# Fitting a nanobody to an NlpE C-terminal OB domain-containing protein

How do you grip a surface where charged and greasy side chains sit side by side, many of them on loops? Covering a hydrophobic group is usually rewarded, but covering a charge is costly unless you supply a partner. That is the problem posed by our target, an NlpE C-terminal OB domain-containing protein from Vibrionaceae. Every structure and binding effect here comes from computation, not experiment.

Here is the target: MLTTRSRIKTVSLLFTFLLSACSSEPYVGETETMEGVYTWGHEVHSFQPCNTDKYYWVEGQDSVLKPLIEEASKLQAEQEEPYQPIYVKIKAEIEPQVTTGFAADYDGAIKILAVQESHSSVPKQCKAPL

And here is our starting nanobody: QVQLVESGGGLVQAGGSLRLSCAASGRTSGIRRYGWFRQAPGKERESVAAIPARIAIMHYADSVKGRFTISRDNSKNTVYLQMNSLKPEDTAVYYCAALVRPPNNPDEYIVYWGQGTQVTVSS

Modelled complex:
């Protein structure tokens, strides 16, 4: 019996590696503006760019992350459910993948430098495929 | 290239429990995410629960939070849905889905669906 198959086209907000032969090369340490879903909880510190199946481990200064963590904790208490999504628009630095701990299960890592926008209502066009 | 087979559906009285299983076979190494969906007669198919293949972020529809639990066992390529405190409105065909990223098209992915398993909750 055949399983049903459908194809969904993903618009990737990607790290840009780069390359050129001559002189300017993208690298770990590049700063990008990104939109996606932030999730924090037990064993989880995650950013998922809109419309991707990619999960990045999140790092950052306490002063930058604290408002997000407090919002996540508040939503968890209000909904009585962990892993409440928070939509964010962020400025982030691309980090080397972390190879130890929980972070090792992620597709990469980012350092959030600034939160430009956040709210608990995730836009439909930003939800993960599936 | 990926086949999904659901099992565990059936008839149960309100307040009861069922555990659904979905066994994945074929080229499973590219599976990125599993989902459970359901479709009641005359309604659109709706998401019930989802879990990524490698990290522990579980997502649930509001209507099932606190009652349903998604889990997976990657050594068996199997995903589960534990359904507790079942209500007549949970009556539906339940479908397993897998999101797969093909190795030759990294900007695209394919969703595979199982055939579905009927869950009927009588009052």

Numbering runs sequentially along each chain, with no antibody scheme. At the outset, the binder's CDR1 meets the target's Asp53, Asp107 and Leu130. CDR2 lies around the target's Tyr55, and CDR3 reaches both ends of the target chain. We compare each mutant with the baseline, the best design so far. Changes always refer to the binder.

## I57L and Y109K

Ile57, in CDR2, rests on the target's Thr39, Val44 and Tyr55. Tyr109, in CDR3, touches the target's Ile8, Thr10 and Pro129 and makes a backbone hydrogen bond with Ile8. We change them to leucine and lysine, and what follows for predicted binding is no net effect.

Leucine trades the target's Val44 for Tyr83, while lysine gives up the tyrosine's contacts. The contacts do not explain why that loss is tolerated. We keep the starting design.

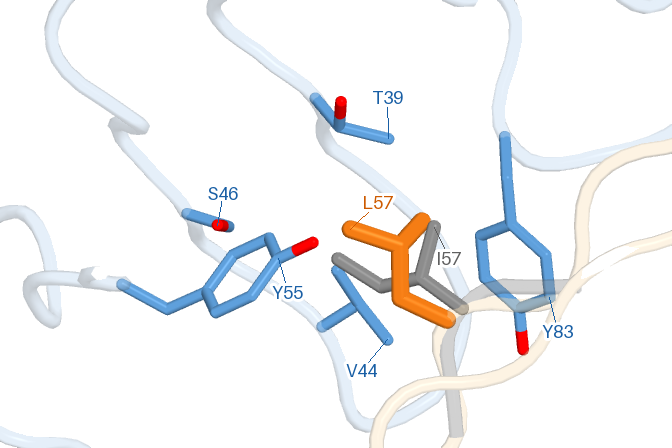
I57L near the target's Thr39, Val44, Tyr55 and Tyr83, with the old side chain gray, the new one orange and target residues blue. In every panel, a dashed line is a polar contact in that particular model; only those that persist from model to model count as bonds in the text.

## Y109N and V111M

Alongside Tyr109 and its contacts sits Val111, which pairs its backbone with the target's Ser6 and touches Ile8 and Leu130. Given Y109N and V111M, the mutant is expected to fall far short of the baseline in binding.

The binder repositions and both backbone hydrogen bonds disappear, though methionine still touches Leu130. Since the previous mutant survived losing Tyr109, the longer side chain at 111 is a suspect, but we cannot separate the changes.

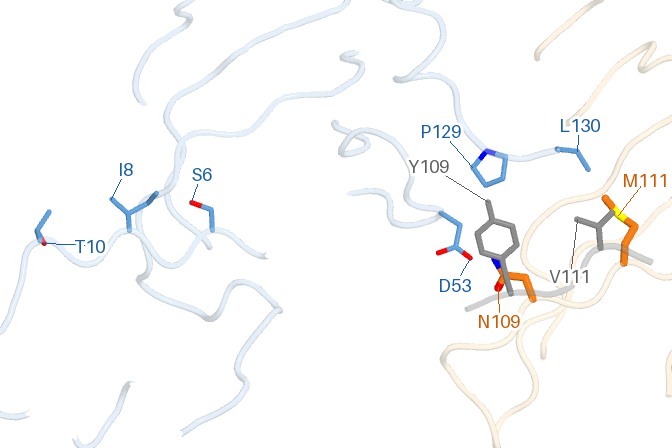
Y109N and V111M with the target's Ser6, Ile8, Asp53, Pro129 and Leu130.

## A56P

Ala56, in CDR2, only grazes the target's Val44 and Tyr83. Note that A56P is expected to strengthen the complex.

Proline settles against Val44, and the binder's Tyr60 gains contact with the target's Glu81. The ring probably adds hydrophobic surface while stiffening the loop. A56P enters the baseline.

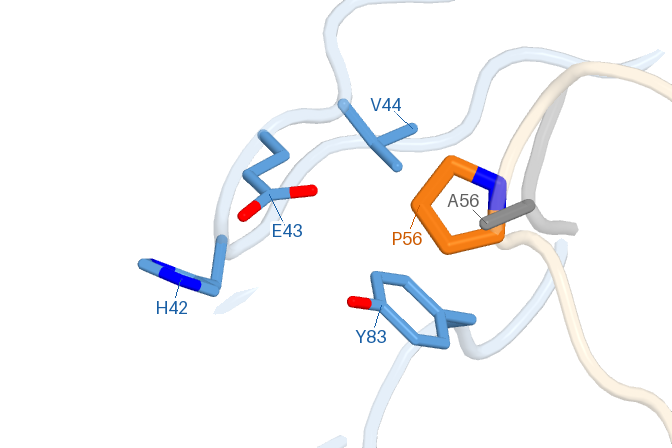
A56P beside the target's His42, Glu43, Val44 and Tyr83.

## E108N

Glu108, in CDR3, began in a salt bridge with the target's Arg7, but has no lasting partner in the current baseline. The predicted outcome of E108N is a complex about as stable as before.

Asparagine finds no partner either. An exposed, intermittent salt bridge may simply be worth little. The baseline stands.

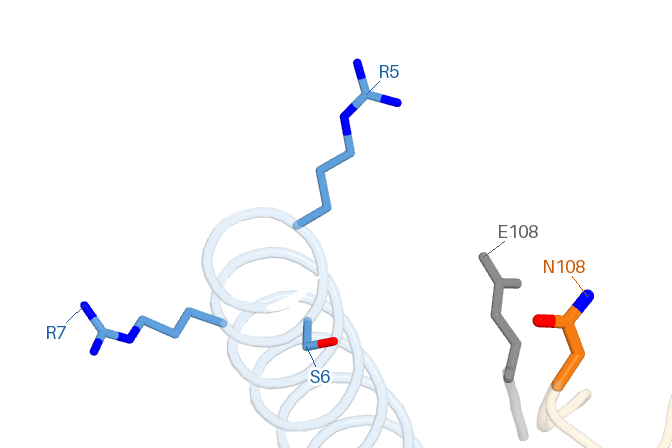
E108N near the target's Arg5, Ser6 and Arg7.

## D107Y and Y109F

The binder's Asp107, in CDR3, makes no persistent contact. Tyr109 now hydrogen-bonds to the target's Asp53 and leans on it and Pro129. Bearing D107Y and Y109F, the binder is predicted to bind with essentially unchanged strength.

The new tyrosine hydrogen-bonds to the target's Ser23, while phenylalanine keeps the packing but loses the bonds to Asp53. These effects may cancel, or both may be small. We keep neither change.

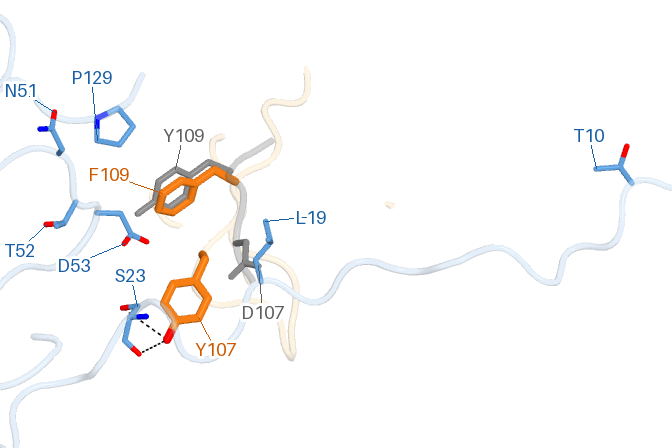
Y109F and D107Y with the target's Ser23, Asp53 and Pro129.

## L99I and D107Y

Leu99, in CDR3, covers the target's Pro129 and Leu130. We change it to isoleucine and again put tyrosine in place of the binder's unengaged Asp107. What follows for predicted binding is severe impairment.

The binder moves, isoleucine keeps only Leu130, and the tyrosine finds no stable partner. D107Y was tolerated in its previous pairing, so suspicion falls on isoleucine, whose branch near the backbone may fit poorly here.

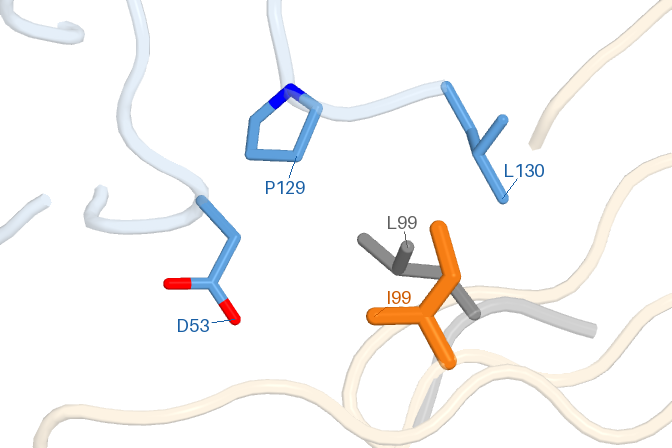
L99I beside the target's Asp53, Pro129 and Leu130.

## Y34W and V111I

Tyr34, in CDR1, just brushes the target's Leu130, and Val111 sits against it. Given Y34W and V111I, the mutant is expected to surpass the baseline.

Tryptophan remains marginal and isoleucine keeps the contact. The binder's Ala97 also meets Leu130, and its Arg101 takes over from Arg32 in pressing against the target's Asp53. A snugger fit around Leu130 is plausible, though neither change can claim it alone. Both join the baseline.

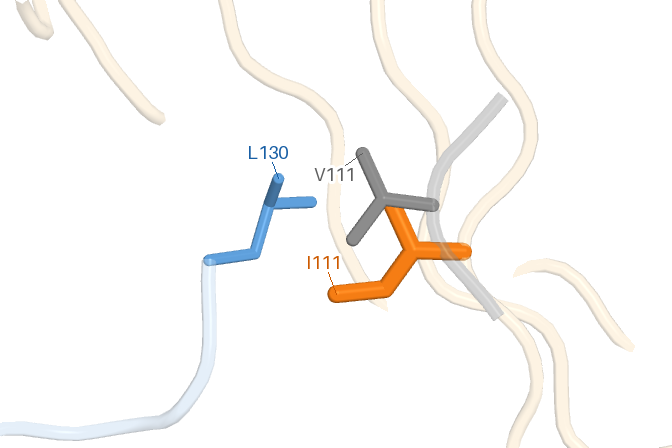
V111I next to the target's Leu130.

## P52R

Pro52, in CDR2, lies against the target's Tyr55. Note that P52R is expected to weaken the complex greatly.

No reliable binding arrangement emerges, so we have no new contacts to read. A long, charged side chain probably cannot substitute for a compact ring that also shapes the loop.

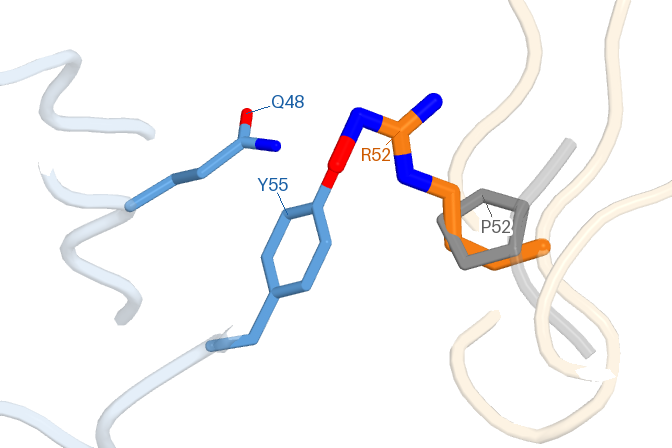
P52R near the target's Gln48 and Tyr55.

## R33W and L99W

Arg33, in CDR1, hydrogen-bonds to the target's Tyr55 and to the backbone of Leu130, which it also rests against. Leu99 touches the target's Asp53, Pro129 and Leu130. The predicted outcome of making both tryptophan is a strongly destabilized complex.

Trp33 reaches the target's Tyr55, Ala128 and Pro129, but Trp99 keeps only Leu130. The binder is displaced, and its Phe37 and Ala97 lose Leu130. Such large rings probably crowd this corner.

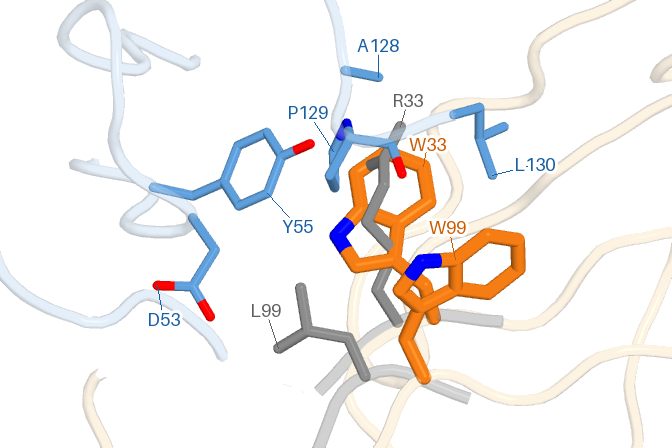
R33W and L99W among the target's Asp53, Tyr55, Ala128, Pro129 and Leu130.

## I55V and P56F

In CDR2, Ile55 touches the target's Tyr55, Asp105 and Tyr106, and Pro56 touches its Val44. Bearing I55V and P56F, the binder is predicted to bind much less strongly.

Valine no longer reaches Asp105, and phenylalanine only skims Val44 and Tyr83. Shorter reach and the loss of proline's rigidity could both contribute.

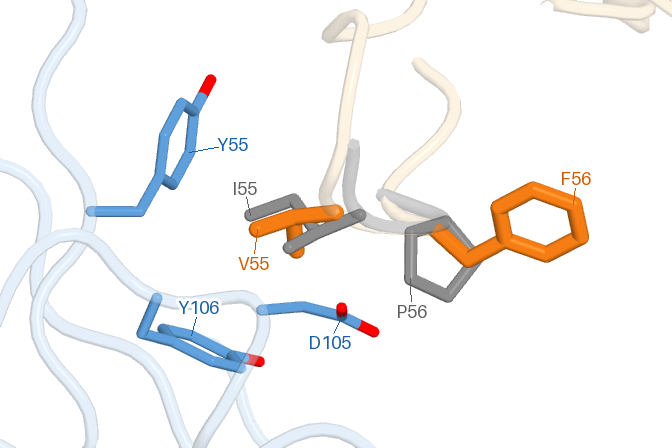
I55V and P56F, with the old binder laid onto the new pose, near the target's Tyr55, Asp105 and Tyr106.

## R32Q

Arg32, in CDR1, forms salt bridges with the target's Asp53 and Asp107 and hydrogen-bonds to the Asp53 backbone, despite the target's Lys54 nearby. We change it to glutamine. What follows for predicted binding is impairment.

Glutamine hardly reaches either aspartate, and the binder's Arg101 loses its packing against Asp53. This single change suggests that attraction to the acids outweighs repulsion from the lysine.

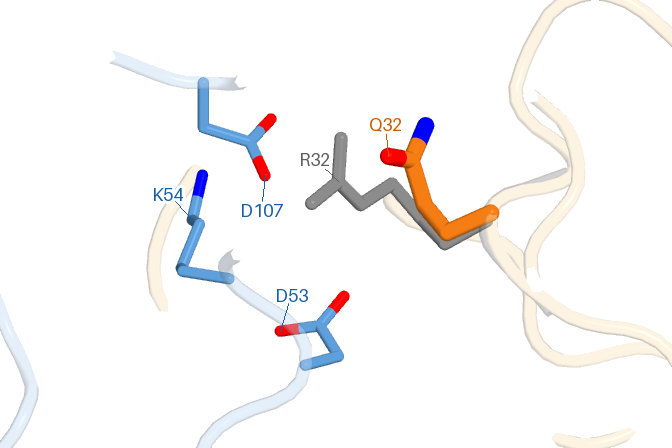
R32Q with the target's Asp53, Lys54 and Asp107.

## R32I

Now we replace the same arginine, with its bonds to those aspartates, by isoleucine. Given R32I, the mutant is expected to fall far below the baseline.

Isoleucine touches the target's Asp53 but offers no polar bonds, and the binder's Leu99 and Arg101 stop packing there. Hydrocarbon against a carboxylate likely explains why this costs more than glutamine.

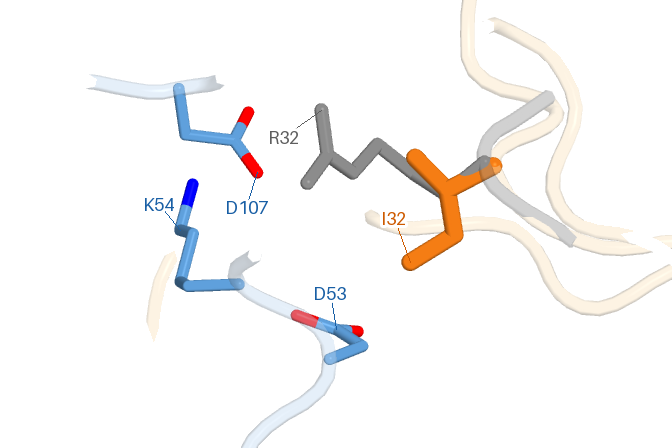
R32I with the target's Asp53, Lys54 and Asp107.

## R33P and M58S

We return to Arg33, bonded to the target's Tyr55 and Leu130, and pair it with Met58, a CDR2 residue at the fringe of the target's Tyr83. Note that R33P with M58S is expected to weaken the complex severely.

The mutant has no dependable placement on the target. Proline could distort the CDR1 backbone, but we cannot rule out the serine.

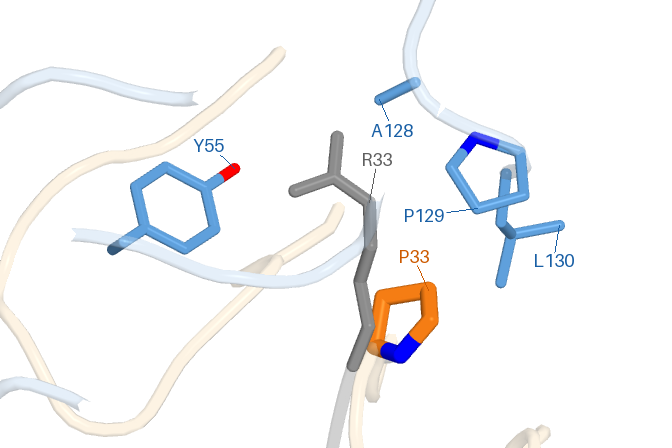
R33P near the target's Tyr55, Ala128, Pro129 and Leu130.

## I55Y and I57H

These CDR2 isoleucines flank the target's Tyr55, with Ile55 also reaching Asp105 and Tyr106, and Ile57 reaching Thr39 and Val44. The predicted outcome of I55Y with I57H is a much less stable complex.

The binder sits differently. Its new tyrosine keeps both target tyrosines and hydrogen-bonds to the Asp105 backbone, but histidine retains only a glancing contact with Thr39. The added bond apparently cannot repay the lost aliphatic packing.

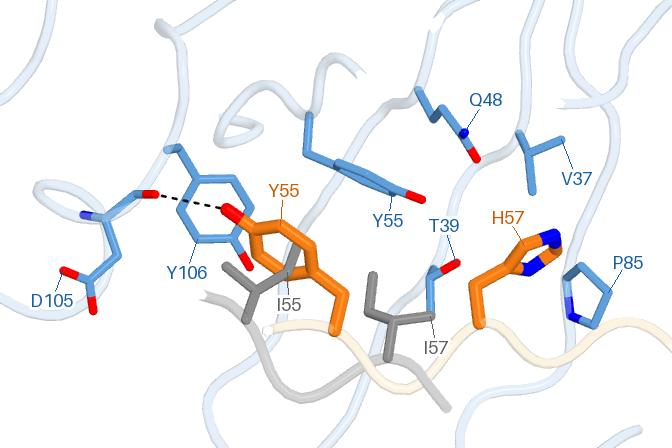
I57H and I55Y with the target's Thr39, Tyr55, Asp105 and Tyr106.

## R33A and M58T

Arg33 still holds the target's Tyr55 and Leu130, and Met58 still grazes Tyr83. Bearing R33A and M58T, the binder is predicted to bind more strongly.

The contacts do not explain this. The arginine's hydrogen bonds vanish, both new residues make only faint contact, and the binder's Ala97 leaves Leu130 as the binder resettles. Perhaps shedding bulk permits a better fit. Either way, Arg33 is dispensable in this pairing, and both changes enter the baseline.

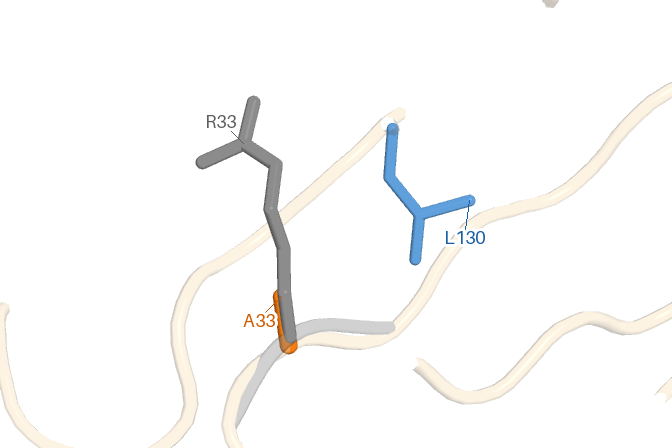
R33A near the target's Leu130, with the old binder laid onto the new pose.

## R101D and N105D

In CDR3, Arg101 forms a salt bridge with the target's Asp53, close to Lys54, while Asn105 has no regular partner. We change both to aspartate. What follows for predicted binding is impairment.

New salt bridges do form, from position 101 to the target's Lys54 and from 105 to its Arg7. But the pairing with Asp53 is gone, and an acid now sits near that acid, which probably outweighs the gains.

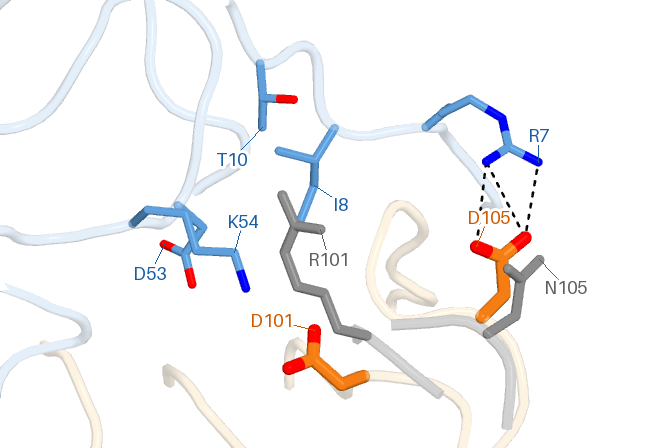
R101D and N105D with the target's Arg7, Asp53 and Lys54.

## L99W and Y109L

Leu99 spans the target's Asp53, Pro129 and Leu130, and Tyr109 now rests on Ile8 and Pro129. Given L99W and Y109L, the mutant is expected to fall short of the baseline.

Tryptophan keeps only Leu130, and the new leucine meets Asp53. The binder slides, pulling its Phe37 and Ile111 off Leu130. As before, tryptophan may be too large here, although it never appears alone.

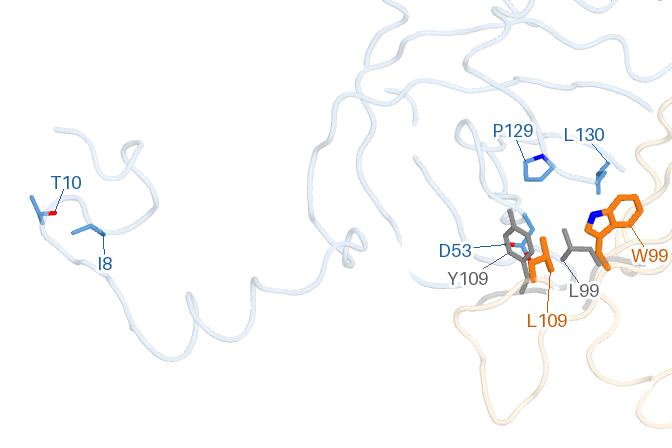
L99W and Y109L with the target's Ile8, Asp53, Pro129 and Leu130.

## P56T and R101E

Pro56 sits on the target's Val44, and Arg101 pairs with its Asp53. Note that P56T with R101E is expected to weaken the complex greatly.

No trustworthy bound structure results. Loosening CDR2 and placing an acid near Asp53 could each be responsible.

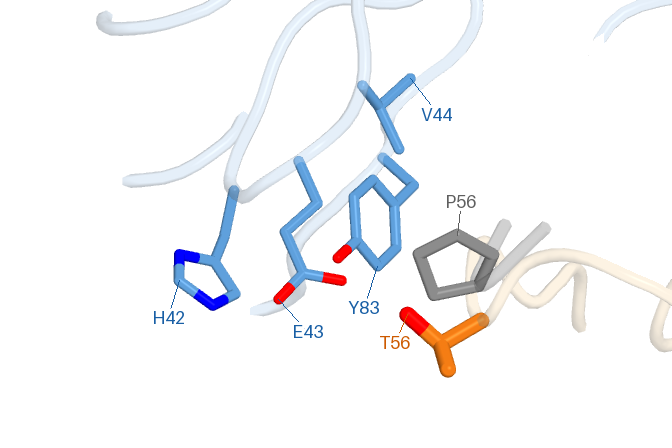
P56T, with the mutant laid onto the earlier design's pose, near the target's His42, Glu43, Val44 and Tyr83.

## What this target wants

The best design carries R33A, Y34W, A56P, M58T and V111I. It is predicted to bind far better than the start, with a confidently modelled interface.

Here is its sequence: QVQLVESGGGLVQAGGSLRLSCAASGRTSGIRAWGWFRQAPGKERESVAAIPARIPITHYADSVKGRFTISRDNSKNTVYLQMNSLKPEDTAVYYCAALVRPPNNPDEYIIYWGQGTQVTVSS

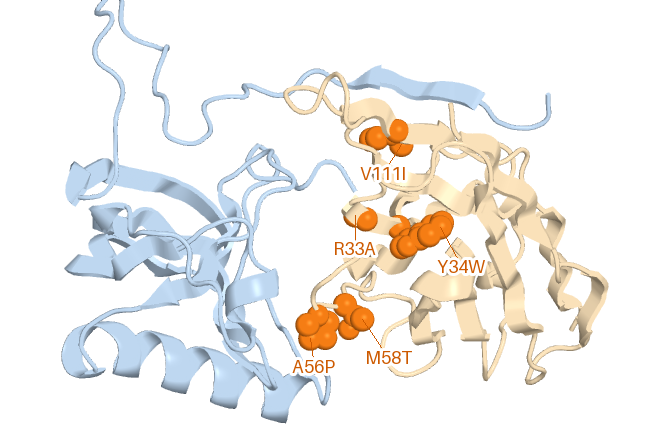
The whole final complex, with the target pale blue, the binder pale orange and side chains that differ from the start as orange spheres.

The predictions favor positive charge facing the target's acids. The clearest case is the binder's Arg32, between the target's Asp53 and Asp107. Arg101 appears to support it, although we only replace that residue in pairs.

They favor compact hydrophobic side chains in CDR2: Pro52, Ile55 and Ile57 around the target's Tyr55, and Pro56 on its Val44. Around the target's Pro129 and Leu130, they favor a close fit from the binder's Phe37, Leu99 and Ile111, with alanine at 33 when threonine occupies 58. Positions 107 to 109 in CDR3 look more forgiving. The binder's Lys65 and Gly66 also meet the target's Glu81 in the final model, but remain untested.

The predictions argue against neutralizing Arg32 or putting arginine at 52. With less certainty, because the changes come in pairs, they discourage acids at 101, tryptophan or proline at 33, and replacing Leu99 or Pro56. Above all, a new hydrogen bond or salt bridge is no guarantee of better predicted binding when it comes at the cost of the surrounding fit.